Designing a Minibinder Around the Terminal Phenylalanine of a DNA Glycosylase

The target chain ends in a phenylalanine, an aromatic side chain at the very tip of the protein, and much of the binding site is arranged around it. The target is a putative 3-methyladenine DNA glycosylase from Youngiibacter, and the sequence shown may be one domain of it. Enzymes of this type remove damaged bases from DNA.

Target sequence: MSGLKTLGNDFFERDARTVAIELLGKVIEVRDGDICCSAVITETESYSGFEDKASHAFGGRVTDRNRVMYGKSGIIYVYLVYGMHVLLNIVTGEEGFPAAVLIRSALPKEGIPTMAERRFGKRPEQLTGKQLASLAIGPGNLTKALGITMEDYGFEINGICGQRSISLFDSGFVPEYYSSPRIGVGYAEEWAEVPWRFSIRDGFSKF

The binder is a minibinder of 74 residues.

Starting binder sequence: QKISREELVEIFYVLFYIIIQILSKIKNPSDEVIEEILEYFEKILKQKYKGNSELIKEFIKKMRIRLRLIFPPS

Co-folded model of the target and the binder:
């Protein structure tokens, strides 16, 4: 990763849909001392504005939890679902307008042995091929594989805190993508149908 | 020899992991290096599983796409 360029603040100061699409193919890296894990982002979702019934900021709601959505772009917004799964969001857009991108899936690159230990308590050679393929597929699996926790709340992408950083790098590659409805937002009525989930074309095809 | 599609899928997921480990030790692996590795494994797999030759060809094409995501062209 050290040869790639980080995504600057101007990348995140754009609308959530544009950021979600352009994050496809980018590299997410989590460094913690001597441990480094990285993966290529393959699936994202965008959540934007006061009218998006699937967003935590619907109706202009401000809570202690979602306050960062209204702040500067490029800030990490993590939250728990079901009391155990950490979901990674990155704040986008202008300050004052609540928008974010959820990172849903990625293809592992560096640190696969660490990811295997985190996900399954096993070395990679002890996993089935399907278990290997699943390491960072799904937003809770992705954060567990990468070692992203609730302690990352409010920190900056590309920022360094002690020996820890969560960084996003431009890979130089722009993949083809397709759109689908977001997952798990059935409560959002008509907003459950907007095609704001973005996936790399052919990168996720089953063999 | 012919194996089930499910067994072939399992082999390819493991193979993908192995190839990532090989390529990760190379600074900026070229398209030629990636293609040589894919040709080597395609040949071995087609020889061992002659009844699956068309599926192996298809899966190698999908493997190439995935490897380009992780190791993009220069």
């Amino acid at each position: 990763m050290s040869g790639l360029k980080t995504l600057g603040n101007d990348f995140f100061e754009r609308d959530a849909r544009t950021v979600a699409i352009e994050l496809l193919g980018k590299v997410i890296e989590v460094r913690d001392g001597d441990i480094c894990c990285s993966a290529v982002i393959t699936e994202t979702e965008s959540y934007s504005g006061f009218e998006d019934k699937a967003s935590h900021a619907f109706g202009g709601r401000v809570t202690d939890r979602n306050r960062v959505m209204y702040g500067k772009s490029g800030i990490i917004y993590v939250y728990l679902v079901y009391g155990m799964h950490v979901l990674l969001n990155i704040v986008t857009g202008e300050e004052g307008f609540p928008a974010a991108v959820l990172i849903r899936s990625a293809l592992p690159k560096e640190g696969i042995p660490t990811m295997a230990e985190r996900r399954f308590g096993k070395r990679p050679e002890q996993l089935t091929g399907k278990q290997l393929a699943s390491l960072a597929i799904g937003p809770g699996n992705l954060t567990k594989a990468l070692g992203i926790t609730m302690e990352d709340y409010g920190f900056e992408i590309n920022g360094i805190c002690g020996q820890r950083s969560i960084s996003l790098f431009d890979s130089g590659f722009v993949p083809e993508y397709y759109s689908s409805p977001r997952i798990g937002v059935g409560y959002a009525e008509e907003w459950a149908e907007v095609p704001w989930r973005f996936s790399i074309r052919d990168g996720f095809s089953k063999f | 020899q012919k194996i089930s599609r499910e067994e072939l899928v399992e082999i390819f997921y493991v193979l993908f992991y192995i190839i990532i480990q090989i390529l990760s030790k190379i600074k900026n692996p070229s398209d030629e290096v990636i293609e040589e590795i894919l040709e080597y494994f395609e040949k071995i797999l087609k020889q061992k599983y002659k009844g699956n030759s068309e599926l192996i060809k298809e899966f190698i094409k999908k493997m190439r796409i995935r490897l380009r995501l992780i190791f993009p062209p220069s």

The structures and the binding outcomes below were all computed from predicted interfaces; nothing has been measured.

That last target residue is Phe207. In the starting model, Phe12 and Tyr13 on binder helix 1 and Phe59, Lys62, Met63 and Arg66 on helix 3 all lay against it. Farther along helix 1, binder Tyr17 sat among target Ile112, Pro124 and Leu132. At the far end of helix 3, binder Leu69 and Ile70 met target Leu107 and its neighbors. The starting design was the first incumbent.

1. The first variant combined Ser24Asn + Ile70Leu, one swap late in helix 1 and one at the end of helix 3. Predicted effect: favorable for binding, so both swaps were carried forward. Ser24 had only grazed target Lys109, whereas Asn24 hydrogen-bonded to its backbone. Leu70 kept the contacts of Ile70 with Leu107 and Lys109, including the bond between its own backbone and Lys109, and added Val40. A likely reason is that asparagine's longer polar side chain reached a partner serine could not, though the two swaps were not separated.

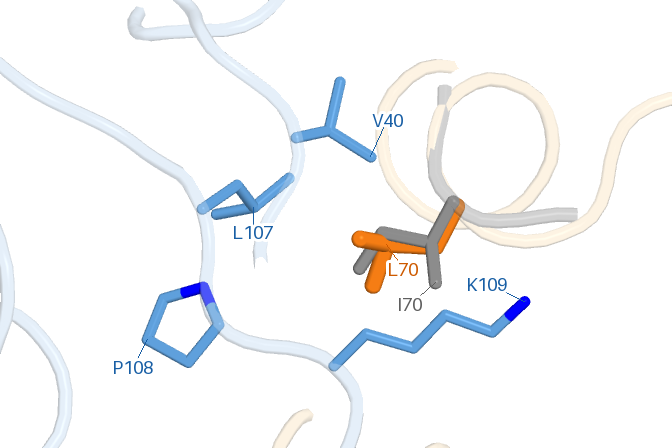
Ile70Leu beside target Val40, Leu107, Pro108 and Lys109, with the old side chain in gray, the new one in orange and the target residues in blue. In every panel, a dashed line is a polar contact in that particular model; the discussion ignores those that don't recur across predictions.

2. The next variant made four swaps on helix 1: Val9Ala + Glu10Asp + Tyr13Gly + Phe16Gln. Modelled in complex with the target, it was seemingly a stronger binder than the incumbent, and all four swaps were kept. Asp10 preserved the hydrogen bonds of Glu10 to the backbone of Gly129 and Lys130. Gly13 gave up most of Tyr13's contact with Gly129, Ala133 and Phe207, while residue 16 moved from Leu107 to Phe207. Arg66 now also reached Leu107. Perhaps removing the bulk of Tyr13 let the helix sit better, but the contacts do not show which swap mattered.

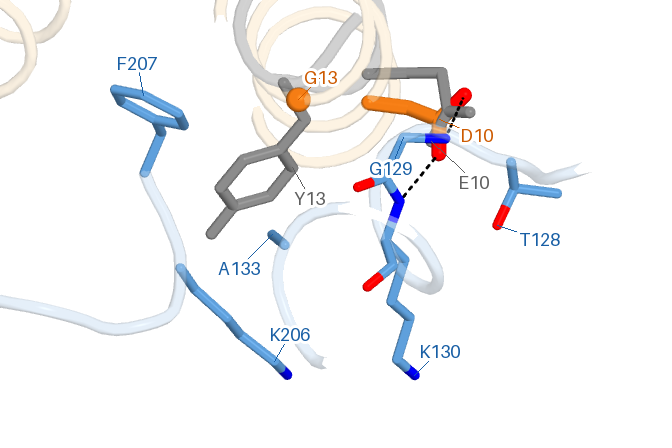
Glu10Asp and Tyr13Gly near target Thr128, Gly129, Lys130, Ala133, Lys206 and Phe207.

3. Here Ala9Glu was joined to Leu70Ile, which restored the original residue at position 70. The pair was expected to leave binding about as it was, and the incumbent stood. Glu9 still touched Phe207, as Ala9 had. Ile70 kept Leu107 and Lys109 but lost Val40 and its backbone hydrogen bond to Lys109. Leucine and isoleucine are equally greasy and similar in size, which may be why the exchange seemed to cost little.

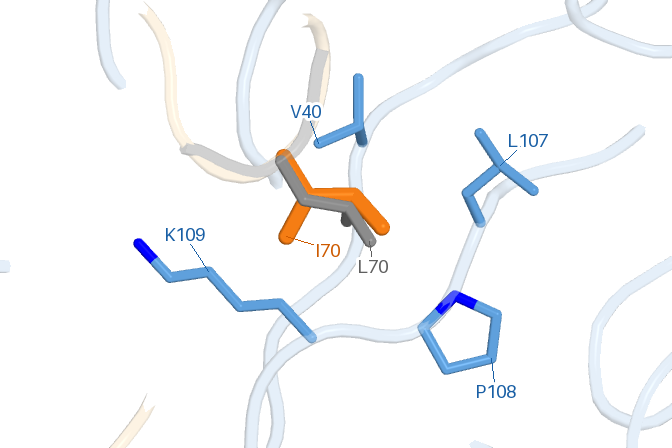
Leu70Ile beside target Val40, Leu107, Pro108 and Lys109.

4. This variant carried Val14Ala + Gln16Lys + Phe59Gln + Arg66Lys. Predicted effect: strongly unfavorable for binding, and none of the swaps was adopted. In the incumbent, Gln16 and Phe59 lay against Phe207, and Arg66 touched Leu107 and Phe207 while hydrogen-bonding to the backbone of Phe204 and Lys206. The variant's placement was too uncertain for its new contacts to be read. One plausible contributor was Phe59Gln, which put a polar side chain where an aromatic ring had met another ring.

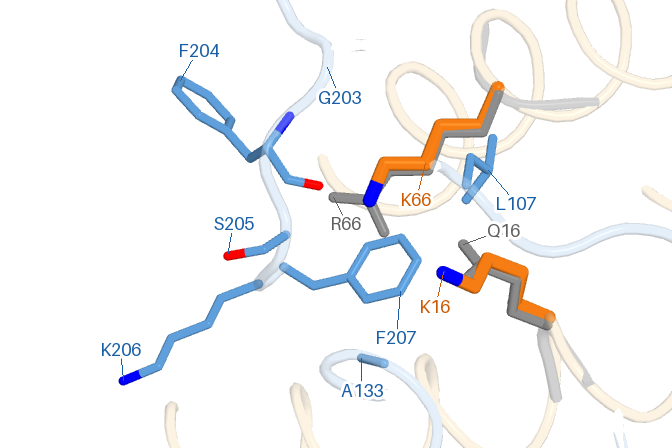
Arg66Lys and Gln16Lys, with the variant laid onto the earlier design's pose, near target Leu107, Ala133, Gly203, Phe204, Ser205, Lys206 and Phe207.

5. Two aromatic residues were exchanged next, Phe59Leu on helix 3 and Phe71Met in the loop after it. In the modelled complex this variant was seemingly a much weaker binder, so the incumbent remained. Phe59 had rested firmly on Phe207, but Leu59 only grazed it. Phe71 had covered Lys109, and Met71 found no lasting partner. Ile20 also let go of Lys109, and Leu70 of Val40. The loss of two broad, flat rings probably explains part of the drop, though the swaps were not tested apart.

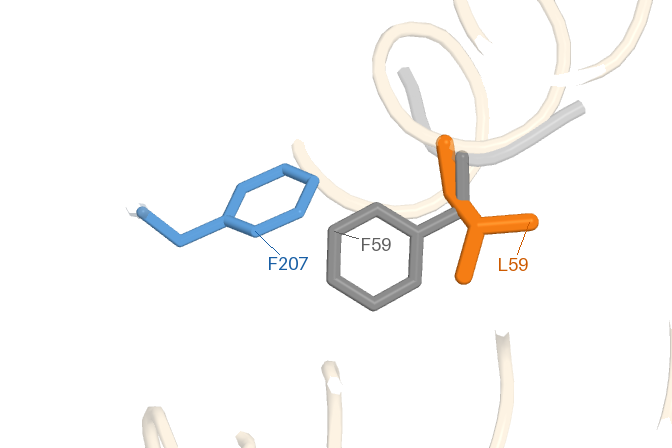
Phe59Leu facing target Phe207.

6. Four helix 1 swaps followed: Ala9Gly + Gly13Ser + Gln16Pro + Ile20Leu. Together they were expected to weaken binding greatly, and none was carried forward. Ser13 gained a firmer contact with Gly129, but Pro16 lost Phe207, and Leu20 merely skimmed Lys109 and Ile112, where Ile20 had been snug. The hydrogen bonds of Asp10 and Asn24 disappeared as well. Proline disrupts helices, so Gln16Pro is a reasonable suspect for losses spread this widely.

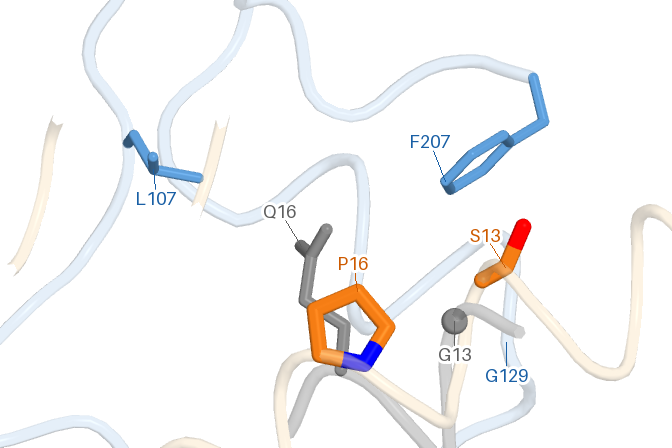
Gly13Ser and Gln16Pro near target Leu107, Gly129 and Phe207.

7. This variant paired Tyr17Lys with Leu70Phe. Predicted effect: strongly unfavorable for binding, and the incumbent was unchanged. Tyr17 had been set among target Ile112, Pro124 and Leu132, and Leu70 among Val40, Leu107 and Lys109. The model gave no dependable position for either replacement. Lysine's charge would be poorly matched to the greasy surroundings of residue 17, which may account for some of the loss; the part played by Phe70 stayed unknown.

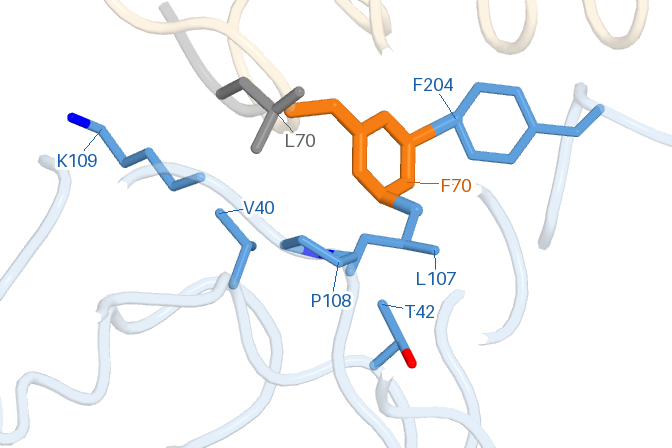
Leu70Phe near target Val40, Thr42, Leu107, Pro108, Lys109 and Phe204.

8. Ala9Tyr was combined with Gln21His, both on helix 1. Modelled against the target, the variant was seemingly no different as a binder, and the incumbent was retained. Tyr9 spread over Lys130, Ala133, Phe204 and Phe207, where Ala9 had met Phe207 alone. Meanwhile His21 lost the light touch of Gln21 on Lys109 and Ile112, Gln16 left Phe207, and Leu70 left Val40. The larger ring's gains may simply have been offset by these losses.

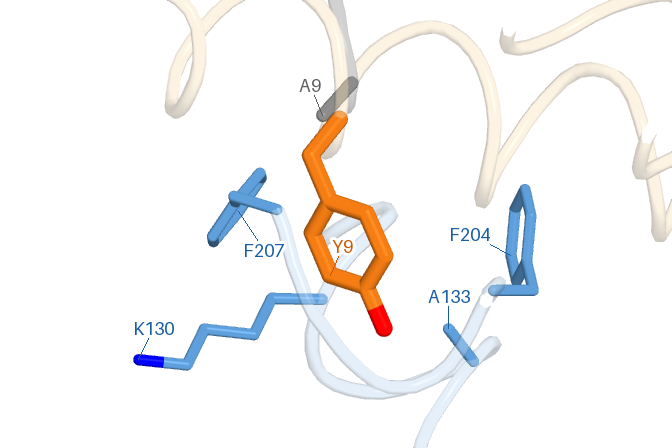
Ala9Tyr near target Lys130, Ala133, Phe204 and Phe207.

9. In this variant, Asp10Gly on helix 1 accompanied Phe71Leu in the loop. It was expected to weaken binding, and neither swap was kept. Asp10 had hydrogen-bonded to the backbone of Gly129 and Lys130; Gly10 only brushed them. Leu71 lost Phe71's contact with Lys109. Arg66 found a new hydrogen bond to the backbone of Gly203, and Leu69 reached Val40 and Phe204, but these gains did not compensate. Glycine has no side chain with which to replace aspartate's bonds, a likely part of the cost.

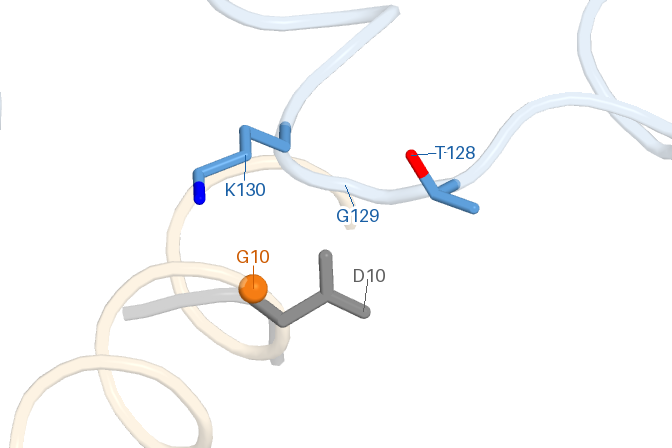
Asp10Gly near target Thr128, Gly129 and Lys130.

10. Phe12Leu and Val14Glu were tried together on helix 1. Predicted effect: unfavorable for binding, and the incumbent held its place. Leu12 still lay against Phe207, as Phe12 had. Glu14, like Val14, stayed at the margin of Thr128, Gly129 and Leu132, and it came near Leu127 too. The contacts barely changed, so they do not explain the result, and neither swap can be singled out.

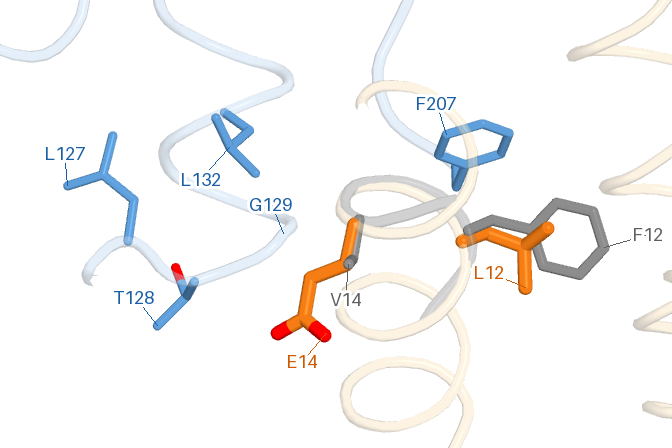
Val14Glu and Phe12Leu near target Leu127, Thr128, Gly129, Leu132 and Phe207.

11. This variant joined Val14Asp + Tyr17Trp + Phe59Trp + Arg66Phe. In the modelled complex it was seemingly a far weaker binder, and no swap was adopted. The incumbent's Tyr17 filled the space by Ile112, Pro124 and Leu132, Phe59 met Phe207, and Arg66 hydrogen-bonded to the backbone of Phe204 and Lys206. None of the four new side chains could be placed reliably. Phenylalanine cannot form the hydrogen bonds arginine made, which may be one reason among several.

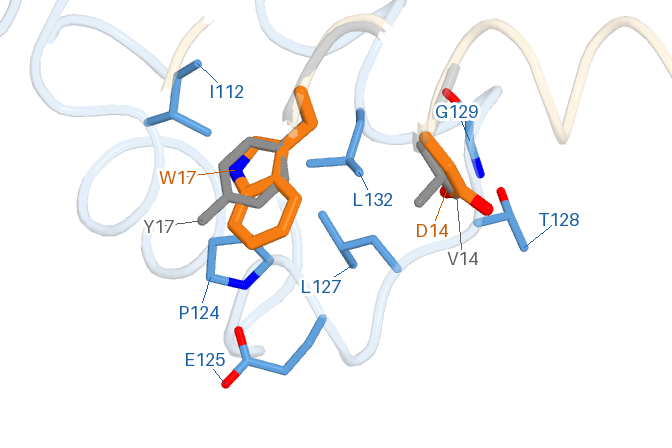
Tyr17Trp and Val14Asp near target Ile112, Pro124, Glu125, Leu127, Thr128, Gly129 and Leu132.

12. Asp10Glu, which brought back the starting residue, was paired with Leu70Glu. The pair was expected to weaken binding severely, and the incumbent was kept. Neither glutamate had a trustworthy position. Glu10 had made the same hydrogen bonds as Asp10 in the starting design, so that swap is not an obvious culprit. Leu70 sat against Val40 and Leu107, and a charged side chain probably suited that greasy patch badly, even with Lys109 close by.

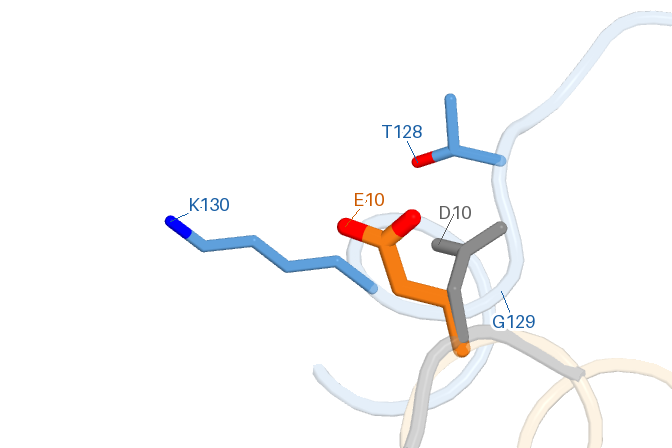
Asp10Glu, with the variant laid onto the earlier design's pose, near target Thr128, Gly129 and Lys130.

13. Next came Tyr17Trp + Arg66Ile + Leu69Met + Leu70Tyr. Predicted effect: strongly unfavorable for binding, so the incumbent stood. Trp17 kept the neighbors of Tyr17 and added Glu125. Met69 held Phe173 and Ile200 as Leu69 had, and Tyr70 gained a hydrogen bond to the backbone of Pro108. Ile66, however, kept only Phe207, losing Leu107 and the hydrogen bonds to Phe204 and Lys206. That loss of polar anchoring may have outweighed the new contacts, although the swaps came as a set.

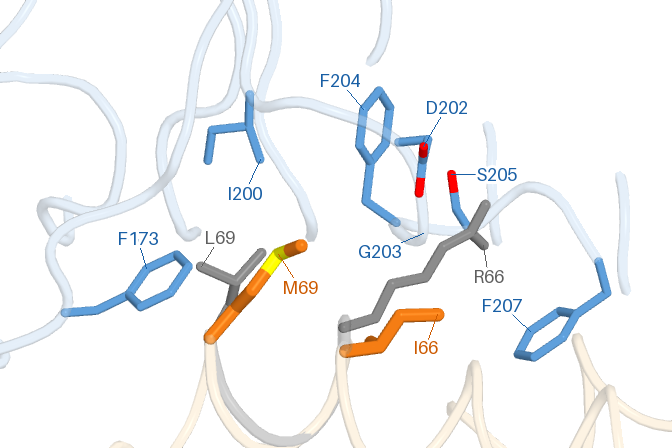
Leu69Met and Arg66Ile near target Phe173, Ile200, Asp202, Gly203, Phe204, Ser205 and Phe207.

14. This variant combined Lys25Ala + Met63Leu + Ile65Phe + Phe71Trp. Modelled with the target, it was seemingly a stronger binder, and all four swaps entered the incumbent. Residue 25 touched nothing on the target before or after. Leu63 stayed against Phe207, as Met63 had, and Trp71 stayed on Lys109 in place of Phe71. Phe65 kept Asp202 and added Ile200. Phenylalanine's greater size may have allowed that extra contact, but the share owed to each swap is unknown.

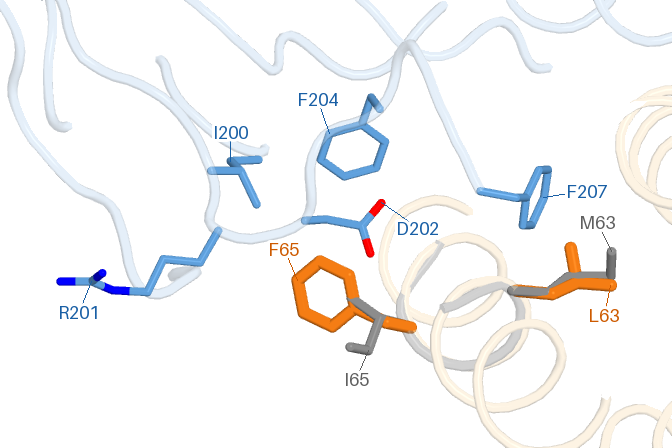
Ile65Phe and Met63Leu near target Ile200, Arg201, Asp202, Phe204 and Phe207.

15. Four swaps were then made together: Tyr17Arg + Phe65Trp + Arg66Glu + Leu70His. They were expected to weaken binding greatly, and none was kept. In the new incumbent, Arg66 formed a salt bridge with target Asp202, besides a hydrogen bond to the backbone of Lys206 and contacts with Leu107, Phe204 and Phe207. The variant could not be positioned with confidence. Glu66 would have brought a negative charge toward the negative Asp202, a probable source of some of the damage.

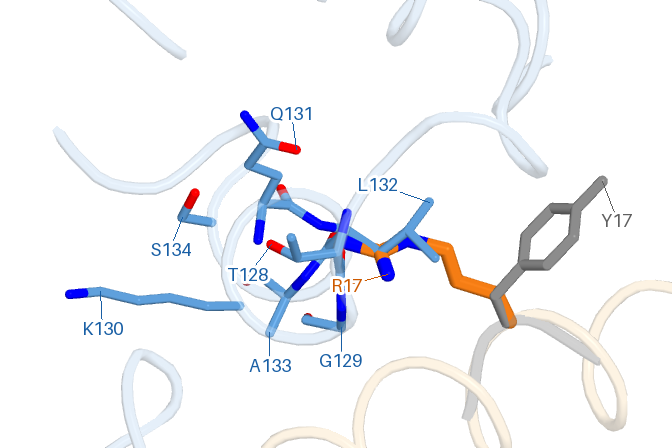
Tyr17Arg, with the variant laid onto the earlier design's pose, near target Thr128, Gly129, Lys130, Gln131, Leu132, Ala133 and Ser134.

16. This variant carried Gly13Trp + Asn24Ser + Trp71Asp + Pro72Asn. Predicted effect: strongly unfavorable for binding, leaving the incumbent in place. Trp13 spread across Gly129, Ala133, Ser205, Lys206 and Phe207. Elsewhere, Ser24 and Asp71 both lost Lys109, Asn72 exchanged Phe173 for a faint touch on Ser171, and Asp10 lost its hydrogen bonds to Gly129 and Lys130. Trp13's bulk may have pushed Asp10 out of reach, though the other swaps could have contributed.

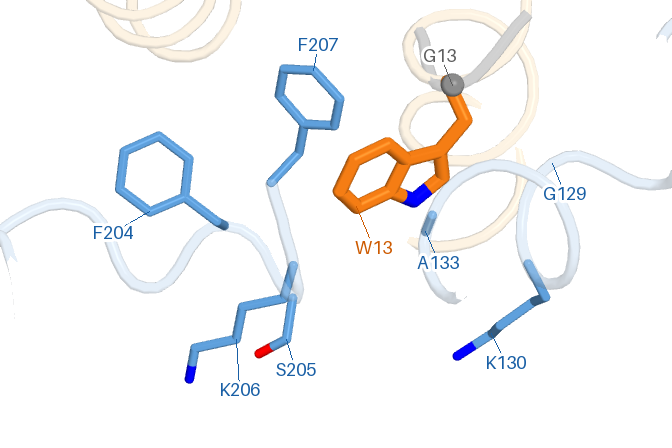
Gly13Trp near target Gly129, Lys130, Ala133, Phe204, Ser205, Lys206 and Phe207.

17. Val14Met + Phe59Met + Phe65Trp + Leu70Ile were tested together. In the modelled complex the variant was seemingly a weaker binder, and the incumbent was unchanged. Met14 settled on Leu132, and Met59 stayed on Phe207. Trp65 left Ile200 and Asp202 for Phe204, while Lys62 formed a salt bridge with Asp202. Ile70 kept its side-chain neighbors but lost the backbone bond to Lys109. Contacts of Asp10, Gln16 and Ile20 also thinned. Tryptophan may have been too large for Phe65's place, but the mixture leaves this open.

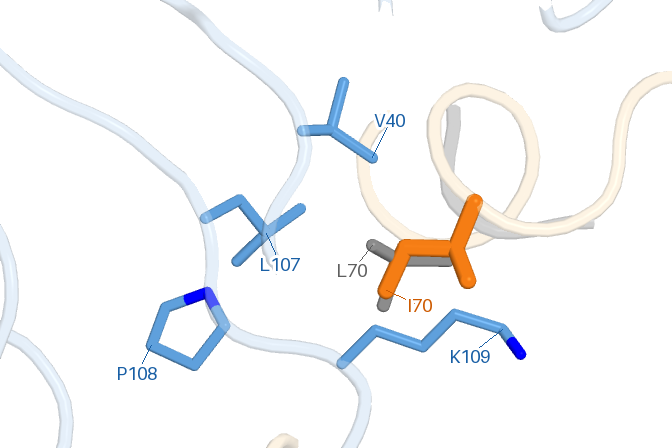
Leu70Ile beside target Val40, Leu107, Pro108 and Lys109.

18. The last variant made Arg5Lys + Val14Thr + Tyr17Phe + Ile20Val, all on helix 1. It was expected to leave binding about as it was, and the incumbent was not replaced. Lys5 grazed Phe207 just as Arg5 had. Phe17 kept Ile112, Pro124 and Leu132, and Val20 kept Lys109 and Ile112. Thr14 gained a hydrogen bond to the backbone of Gly129, but Gln16 lost Phe207 and Leu69 lost Leu107. Tyr17's hydroxyl seemed dispensable, since the ring alone held the same neighbors.

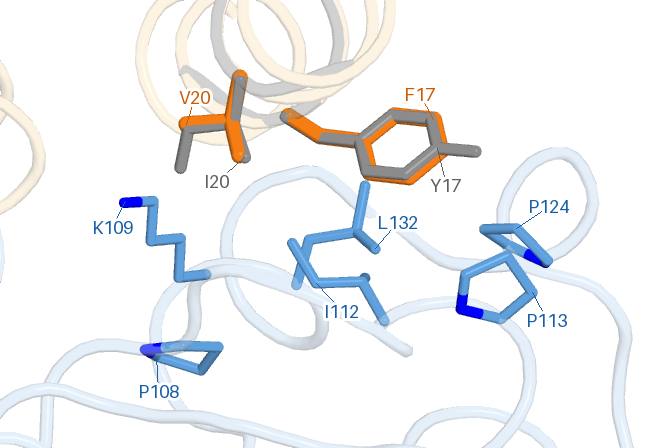
Tyr17Phe and Ile20Val near target Pro108, Lys109, Ile112, Pro113, Pro124 and Leu132.

The overall best was the variant of paragraph 14, predicted to bind far better than the starting design.

Final binder sequence: QKISREELADIFGVLQYIIIQILNAIKNPSDEVIEEILEYFEKILKQKYKGNSELIKEFIKKLRFRLRLLWPPS

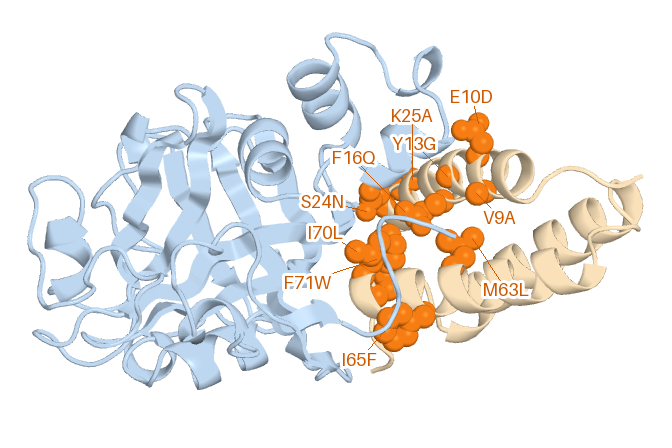
The whole final complex, with the target in pale blue, the binder in pale orange and the side chains that differ from the start shown as orange spheres.

What does this target want from a binder? Around Phe207, the predictions favored greasy contact from Phe12, Phe59 and Leu63. Every replacement of Phe59 belonged to a variant that fared worse, though never alone. Arg66 should stay: it pairs with Asp202 and bonds to nearby backbone, and lysine, phenylalanine, isoleucine and glutamate there all came in much weaker sets. Beside it, phenylalanine at 65 was favored over isoleucine, and tryptophan appeared only in losing sets.

On helix 1, an acidic residue at 10 suits the backbone of Gly129 and Lys130, and glycine there forfeits those bonds. Position 13 seems best left small, although serine also failed in company. Position 17 wants an aromatic ring among Ile112, Pro124 and Leu132; tyrosine and phenylalanine looked equivalent, while lysine, arginine and tryptophan came only in much weaker sets. Position 9 tolerated alanine, glutamate and tyrosine.

Near Lys109, the predictions favored asparagine at 24, isoleucine or valine at 20, and an aromatic residue at 71. Position 70 calls for leucine, with isoleucine a close substitute; charged or aromatic side chains there appeared only in sets that lost heavily. Above all, avoid placing charge in the greasy pockets, or giving up the polar anchors at 10 and 66 for extra bulk elsewhere. Because nearly every lesson comes from combined swaps, each is best treated as a hypothesis to test one swap at a time.